Researcher: The binder covers a surface where the target's helices meet its strands, with greasy side chains bordered by charged ones. The target is an HTH AsnC-type domain-containing protein from Chloroflexota, possibly just one domain of it.

Target sequence: MSVDNSAAKTLDSTDKAILNELQSNSRINNTELARRVKLSPPSVHSRLKRLEIEGFIRQYATILEPEMIGYDMICFINVSLESHDIKSVHGFWMAIHEIPEILEVYRVTGNFDYMIKVIIKNRSDLERFLVTRLLNITCVTRIQTIIVLSELKSTTVIPID

Starting binder: SPEAAARRERFLRALRRALDQYFDLQHRIKRGEIPPGEQAAHIARLREELRKMNLTLTKGGIQ

In silico complex, binder last:
């Protein structure tokens, strides 16, 4: 038997088929998944475990409809910090991680340092968030609020060739 | 400083106006008060109004 020299994490065609089935329906049971990708259930289980351990599958999560939960608005907020030293950046990082309404934070190029995605329930909610949380972070010196008028496309599906 | 407080208050007023216009349009759309074929035009007009508003705040800064 030849020695497997693959240190790189790679996907074969069966792995890709499994991942695509999961992206379509992650509640699919192993027996049905095995049938669709033409493997035994133990073989599918082994591949799933490897895909999870190797990091191809980051997590299993349920996607909710925000409007049905009472969130009527999405905003992006561009943020600049006064200083980029480790203490200021760490303080900002700690503060944003404590705020559940902040869904995504990116460090970006351009005229601002960070871009934040926030979900908002109602009119007063955004002002309260800005005044009581974001603007109270000492190193935050500039913000720009960008209101999302339409969500034209949003997907978690990663295309696999 | 008085200048910084004034900038903050102007920002909050602009934000409140922007939110009022946004939610008023969204509610009219949900109530069916705007025909589906006209909704894009209303959204475009809202976008132009919001672009005129200063939704950027500098807390401290050069006077």
């Amino acid at each position: 038997m030849s020695v497997d020299n693959s240190a790189a994490k790679t996907l074969d065609s069966t792995d890709k088929a499994i991942l695509n089935e999961l992206q379509s329906n992650s509640r699919i049971n192993n027996t049905e998944l095995a049938r669709r990708v033409k493997l035994s259930p133990p073989s599918v289980h082994s591949r799933l475990k490897r895909l999870e351990i190797e990091g191809f599958i980051r997590q299993y999560a349920t996607i909710l409809e925000p409007e049905m939960i009472g969130y009527d608005m999405i905003c992006f907020i561009n943020v600049s910090l006064e200083s980029h030293d480790i203490k200021s950046v760490h303080g900002f990082w700690m503060a944003i991680h404590e705020i559940p309404e902040i869904l995504e934070v990116y460090r970006v190029t351009g005229n601002f340092d960070y871009m934040i995605k926030v979900i908002i329930k109602n009119r007063s909610d955004l002002e309260r968030f800005l005044v009581t949380r974001l603007l109270n972070i000492t190193c935050v010196t500039r913000i720009q609020t960008i209101i999302v008028l339409s969500e034209l496309k949003s997907t978690t599906v990663i295309p696999i060739d | 400083s008085p200048e910084a407080a004034a900038r903050r208050e102007r920002f909050l007023r602009a934000l409140r106006r922007a939110l009022d216009q946004y939610f008023d349009l969204q509610h009219r759309i949900k109530r069916g008060e705007i025909p589906p074929g006209e909704q894009a035009a209303h959204i475009a007009r809202l976008r132009e109004e919001l672009r005129k508003m200063n939704l950027t705040l500098t807390k401290g800064g050069i006077q």

How do they fit together?

Modeller: The binder's first helix lies across that surface, its second touches the target's Leu149, and a short strand pairs with the target's backbone around Ile143. All structures and binding verdicts here come from computation, not measurement. Each variant carries substitutions in the binder and is compared with the parent, the best design so far.

Researcher: What does Arg16→Glu + Thr58→Val do?

Modeller: Predicted binding is much weaker. Arg16, on the first helix, forms a salt bridge with the target's Glu127, while Thr58, on the strand, only grazes the target. The variant has no reliable placement, plausibly because glutamate turns that attraction into repulsion.

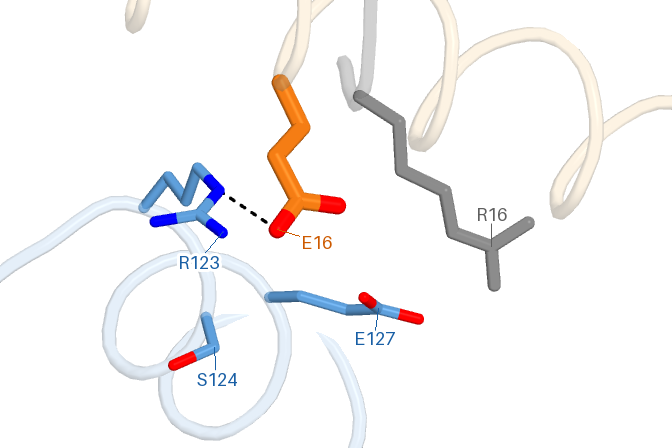
Arg16→Glu near the target's Arg123, Ser124 and Glu127, with the old side chain gray, the new one orange and target residues blue. In every panel, a dashed line is a polar contact in that particular model; the text follows the consensus of the predictions, so the two can differ.

Researcher: And Asp24→Tyr + Gly60→Gln?

Modeller: That comes out far behind in the prediction, with no convincing complex. Asp24, on the first helix, has no lasting target contact, and the loop residue Gly60 merely brushes the target's Thr141. These contacts don't explain the loss.

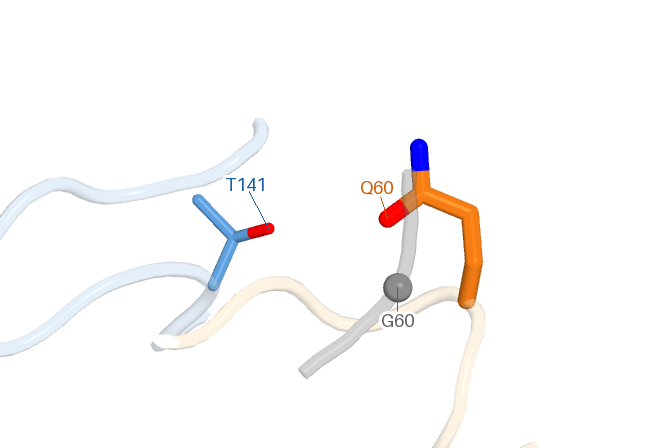
Gly60→Gln beside the target's Thr141, with the variant laid onto the parent's pose.

Researcher: What about Phe23→Thr + Thr58→Tyr?

Modeller: Computed binding goes down. Phe23, on the first helix, rests against the target's Met73, Asn122 and Arg123, and the small threonine loses that hold. Tyr58 leans on the target's Arg142, but the binder's Lys30 loses its salt bridge to the target's Asp72. Losing the ring is a likely cause, though it isn't isolated.

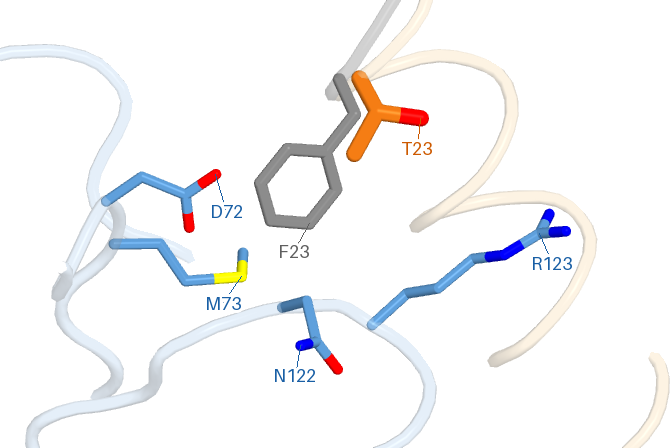
Phe23→Thr with the target's Asp72, Met73, Asn122 and Arg123.

Researcher: How does Arg16→Glu + Leu55→Ser fare?

Modeller: It falls far behind in the prediction and finds no dependable pose. The loop residue Leu55 hydrogen-bonds to the target's Thr145 through its backbone, which serine could also do in principle. Suspicion therefore returns to the charge reversal opposite the target's Glu127.

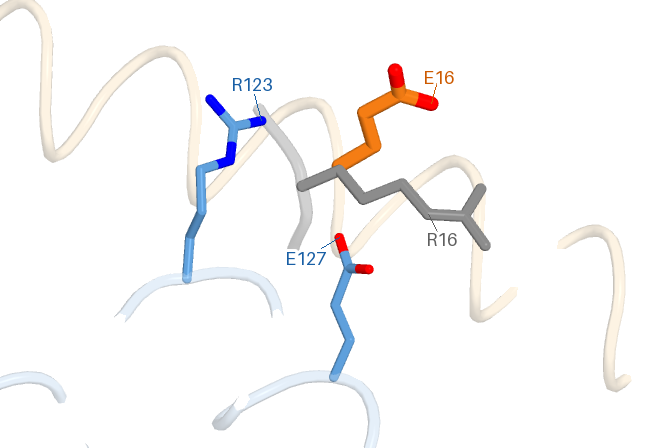
Arg16→Glu near the target's Arg123 and Glu127.

Researcher: Suppose we take Phe23→Lys + Asp24→Gln.

Modeller: Computed binding drops sharply, and the binder's position becomes uncertain. Lysine replaces a flat ring with a flexible positive chain near the target's Arg123, probably a poor match. Asp24 has no contact to lose, but its replacement may still contribute.

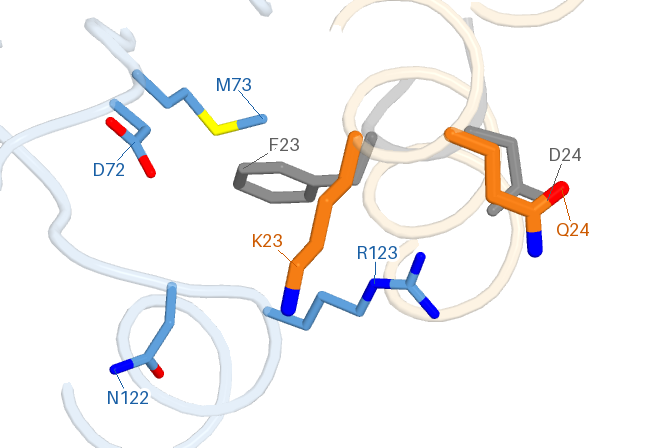
Phe23→Lys + Asp24→Gln laid onto the parent's pose, with the target's Asp72, Met73, Asn122 and Arg123.

Researcher: What happens on the strand with Thr56→Ile + Thr58→Arg?

Modeller: Predicted binding is weaker. Ile56 keeps threonine's contacts with the target's Arg142 and Gln144, but Arg58 brings a positive charge close to that same arginine. The first helix also trades contacts: Phe11 and Leu12 leave their hydrophobic partners, while Leu15 and Leu19 reach the target's Ile147. Repulsion may be unsettling the fit.

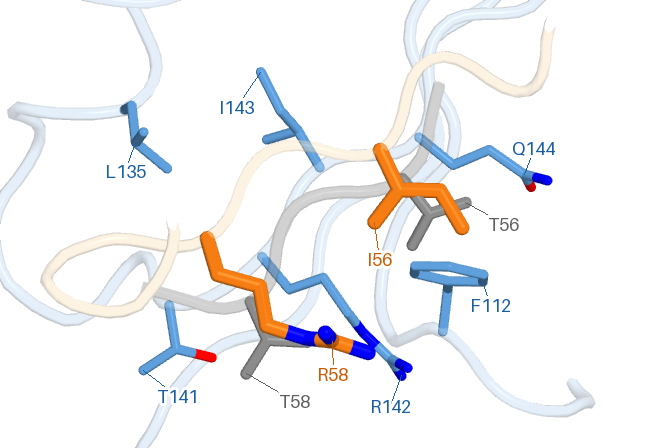
Thr56→Ile + Thr58→Arg near the target's Thr141, Arg142, Ile143 and Gln144.

Researcher: And Tyr22→Leu + Lys59→Tyr?

Modeller: The prediction puts it far behind, without a credible docking position. Tyr22, on the first helix, hydrogen-bonds to the backbone of the target's Asp72 and nestles against Met73, Ile147 and Leu149. The loop residue Lys59 bonds to the target's backbone at Leu135, Ile137 and Val140. Leucine lacks the hydroxyl and tyrosine lacks the amino group, so either loss could matter.

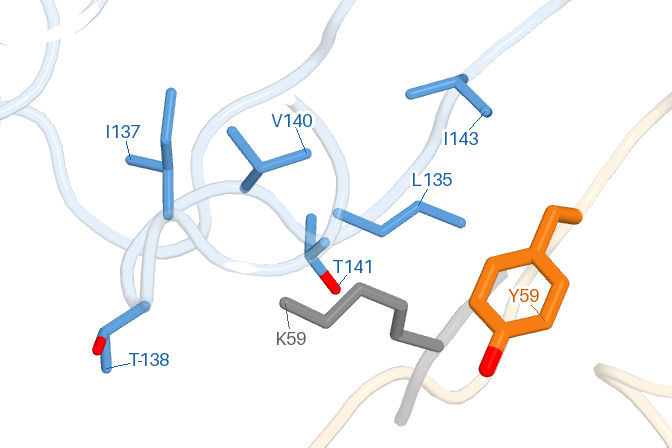
Lys59→Tyr laid onto the parent's pose, near the target's Leu135, Ile137, Val140 and Thr141.

Researcher: What comes of Phe11→Ile + Leu19→Trp?

Modeller: Much weaker predicted binding, and no settled pose. On the first helix, Phe11 covers the target's Leu130 and Ile143, and Leu19 fits among Met73, Arg123 and Leu126. Both replacements are hydrophobic, so shape is the likelier problem: isoleucine may fall short, or tryptophan may crowd its site.

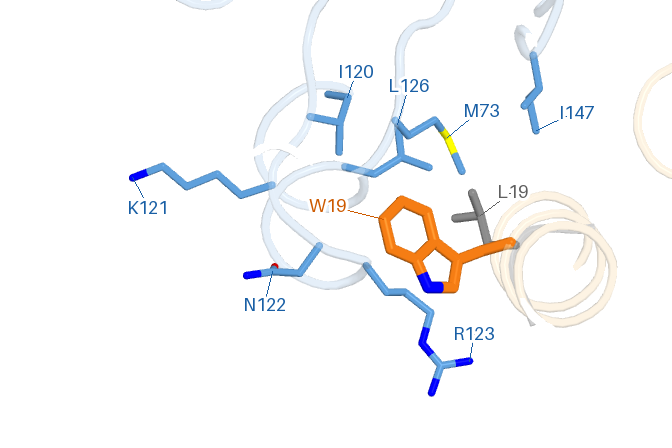
Leu19→Trp among target residues including Met73, Arg123, Leu126 and Ile147.

Researcher: How about Arg16→Ala + Phe23→Leu?

Modeller: Computed binding goes down steeply, leaving no trustworthy complex. Alanine cannot pair with the target's Glu127, and leucine offers Met73 and its neighbours less surface than the ring does. Together these substitutions are costly even without a new charge.

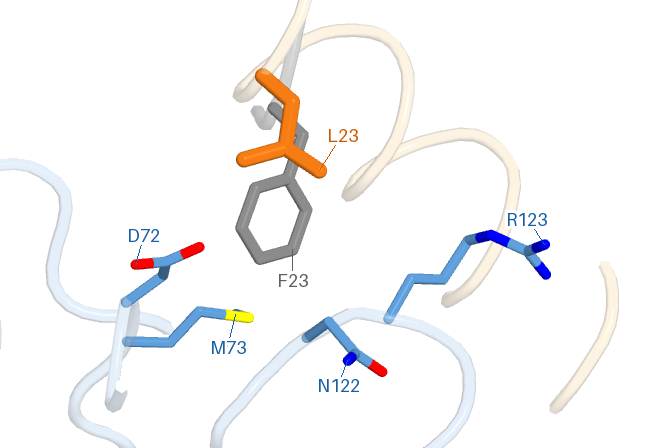
Phe23→Leu with the target's Asp72, Met73, Asn122 and Arg123.

Researcher: What does Leu15→Asp + Ala18→Met give?

Modeller: Predicted binding is far weaker, and the placement is unreliable. Leu15, on the first helix, lies against the target's Leu126, Glu127 and Leu130, while nearby Ala18 skims Ile147. Aspartate would put a negative charge beside greasy residues and a glutamate, which probably hurts.

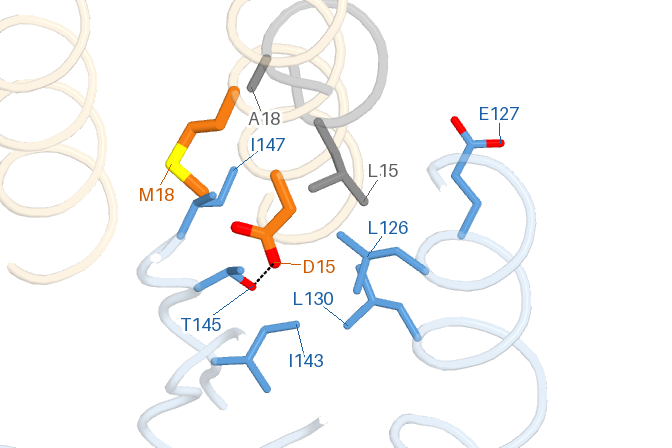
Leu15→Asp + Ala18→Met near the target's Leu126, Glu127, Leu130 and Ile147.

Researcher: And Arg16→Pro + Lys59→Arg?

Modeller: This variant trails far behind in the prediction, with no clear binding mode. Proline removes the salt bridge to the target's Glu127 and tends to break helices. Arg59 stays positive, but its broad tip may not suit the target backbone that lysine reaches. The effects can't be separated.

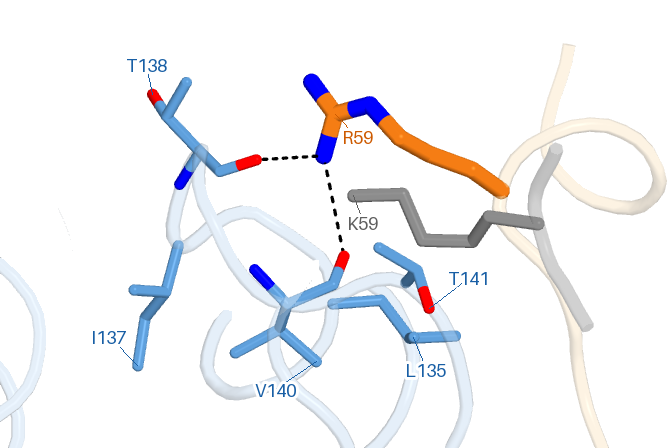
Lys59→Arg near the target's Leu135, Ile137, Thr138, Val140 and Thr141.

Researcher: Where does Arg16→Asn + Thr56→Met land?

Modeller: Far behind in the prediction, again without a dependable pose. Methionine alters the strand's contact with the target's Arg142 and Gln144, and asparagine is short and neutral opposite Glu127. Every Arg16 replacement so far accompanies a large loss, which suggests its salt bridge matters, although none comes alone.

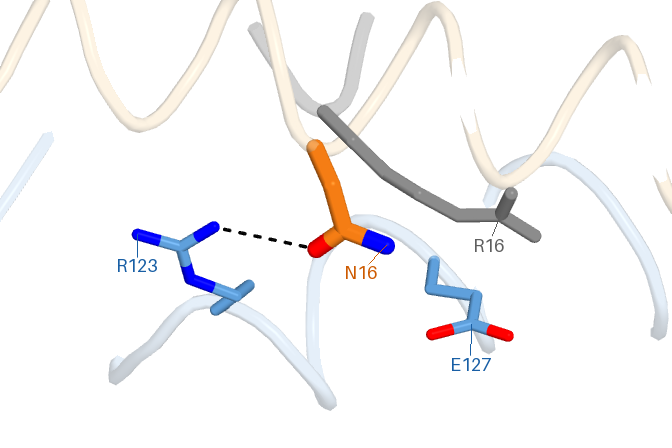
Arg16→Asn near the target's Arg123 and Glu127.

Researcher: What about Gln26→Arg + Arg51→Glu?

Modeller: Predicted binding is stronger. Gln26, on the first helix, only brushes the target's Leu149, whereas Arg26 forms a salt bridge with Glu67, rests against Asp72 and hydrogen-bonds to its backbone. Position 51, on the second helix, has no lasting contact either way. A positive charge at this acidic patch is the likely benefit, and both substitutions enter the new parent.

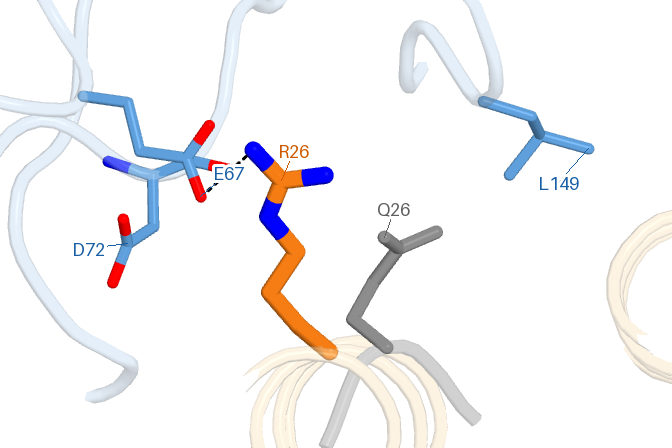
Gln26→Arg with the target's Glu67, Asp72 and Leu149.

Researcher: On that parent, what does Leu15→Asp + Ala18→Gln do?

Modeller: Computed binding goes down. Leu15 touches the target's Leu126 and Glu127 in this parent, but neither new residue holds on to the target. The binder's Phe11 and Leu19 also lose hydrophobic contacts, and its Arg16 approaches the target's like-charged Arg123. Both Asp15 variants thus suggest this position needs a nonpolar side chain.

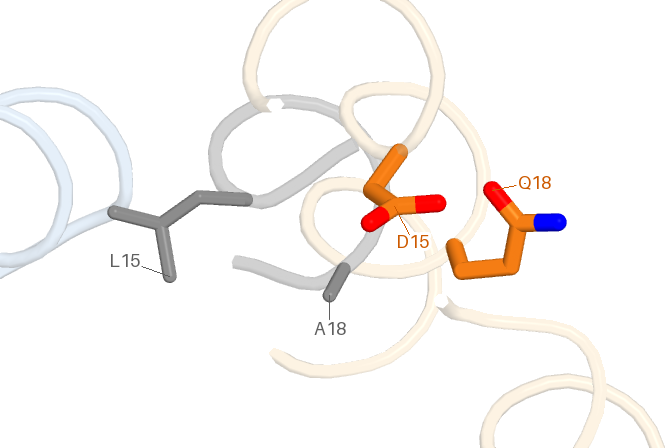
Leu15→Asp + Ala18→Gln with the parent laid onto the new pose and no target residue close enough to draw.

Researcher: And Leu19→Val + Arg26→Lys?

Modeller: It comes out ahead in the prediction. Val19 keeps leucine's contacts with the target's Met73, Arg123 and Leu126. Lys26 retains the salt bridge to the target's Glu67 and the contact with Asp72, though not the backbone hydrogen bond. Elsewhere, the binder's Leu15, Asp20 and Phe23 gain contacts with the target's Thr145, Arg123 and Asp72, respectively. Smaller side chains may let the helix settle better, but neither earns the credit alone. This becomes the parent.

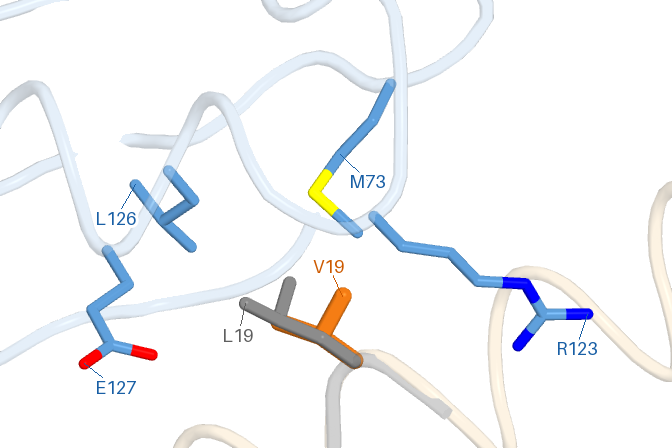
Leu19→Val with the target's Met73, Arg123, Leu126 and Glu127.

Researcher: What follows from Leu50→Phe + Leu57→Val?

Modeller: A large fall in computed binding. On the second helix, Phe50 presses against the target's Ile147, which leucine only grazes. On the strand, Val57 touches the target's Leu135 and Ile143 but loses leucine's backbone hydrogen bond to Ile143. The binder's Phe11 also lets go of that isoleucine. The added contacts apparently don't make up for disturbed strand pairing.

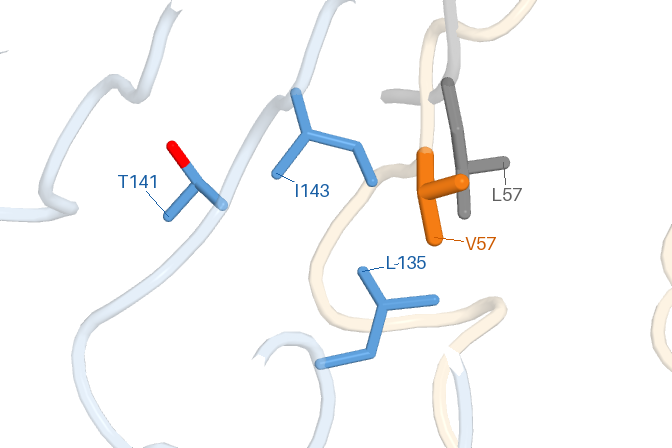
Leu57→Val with the target's Leu135, Thr141 and Ile143.

Researcher: How does Lys30→Arg + Thr58→Asn compare?

Modeller: Predicted binding is about the same. Arg30, on the first helix, preserves lysine's salt bridge to the target's Asp72. Asn58 sits more firmly against the target's Arg142, while the binder's Lys59 loses a contact with the target's Val140. With no net gain, the parent stays.

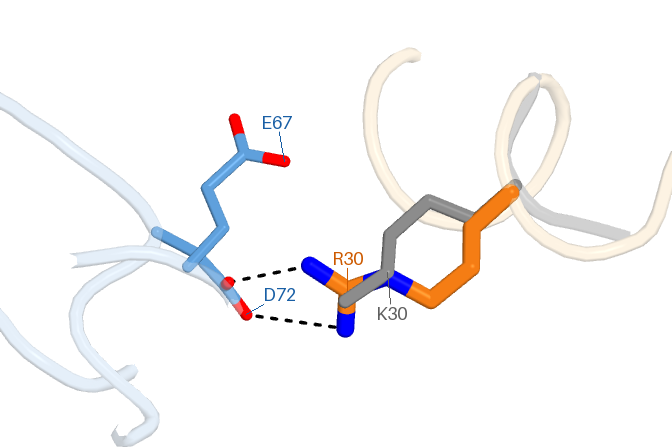
Lys30→Arg near the target's Glu67 and Asp72.

Researcher: And Gly60→Asn + Ile62→Glu?

Modeller: Computed binding is essentially unchanged. In the terminal loop, Asn60 brushes the target's Glu82 and Thr141, where this parent's glycine makes no lasting contact. Glu62 gives up isoleucine's contact with the target's Glu82. These contacts seem to count for little, and neither substitution is kept.

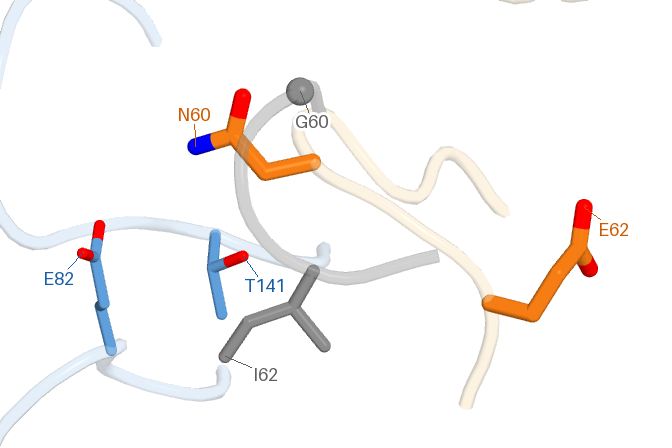
Gly60→Asn + Ile62→Glu near the target's Glu82 and Thr141.

Researcher: Which design is best overall?

Modeller: The one carrying Leu19→Val + Gln26→Lys + Arg51→Glu. Its predicted binding is much stronger than the starting binder's, and its interface is modelled with confidence.

Final binder: SPEAAARRERFLRALRRAVDQYFDLKHRIKRGEIPPGEQAAHIARLREELEKMNLTLTKGGIQ

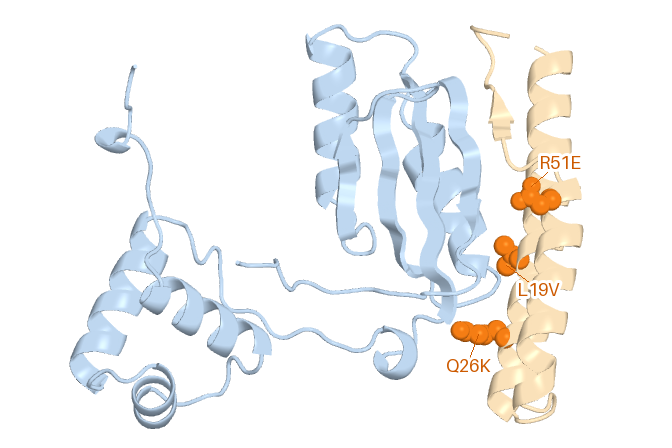
The whole final complex, with the target pale blue, the binder pale orange and side chains that differ from the start as orange spheres.

Researcher: So what does this target want from a binder?

Modeller: Because the substitutions come in pairs, lessons about single positions are inferences. The predictions favor a helix with a well-fitted hydrophobic face: Phe11 and Leu15 over the target's Leu130, a modest side chain such as Val19 against its Leu126, and the rings of Tyr22 and Phe23 around its Met73. Around that face they favor complementary charges, with Arg16 opposite the target's Glu127, Asp20 opposite its Arg123, and lysine or arginine at binder positions 26 and 30 facing its Glu67 and Asp72.

They also favor keeping the backbone pairing of Leu55 and Leu57 with the target's Thr145 and Ile143, and Lys59 bonded to the target's backbone. The binder's positions 60 and 62 tolerate some change. What the predictions suggest avoiding is replacing Arg16 or Phe23, an acid at position 15, great bulk at 19, a positive charge beside the target's Arg142, and anything that loosens the strand pairing.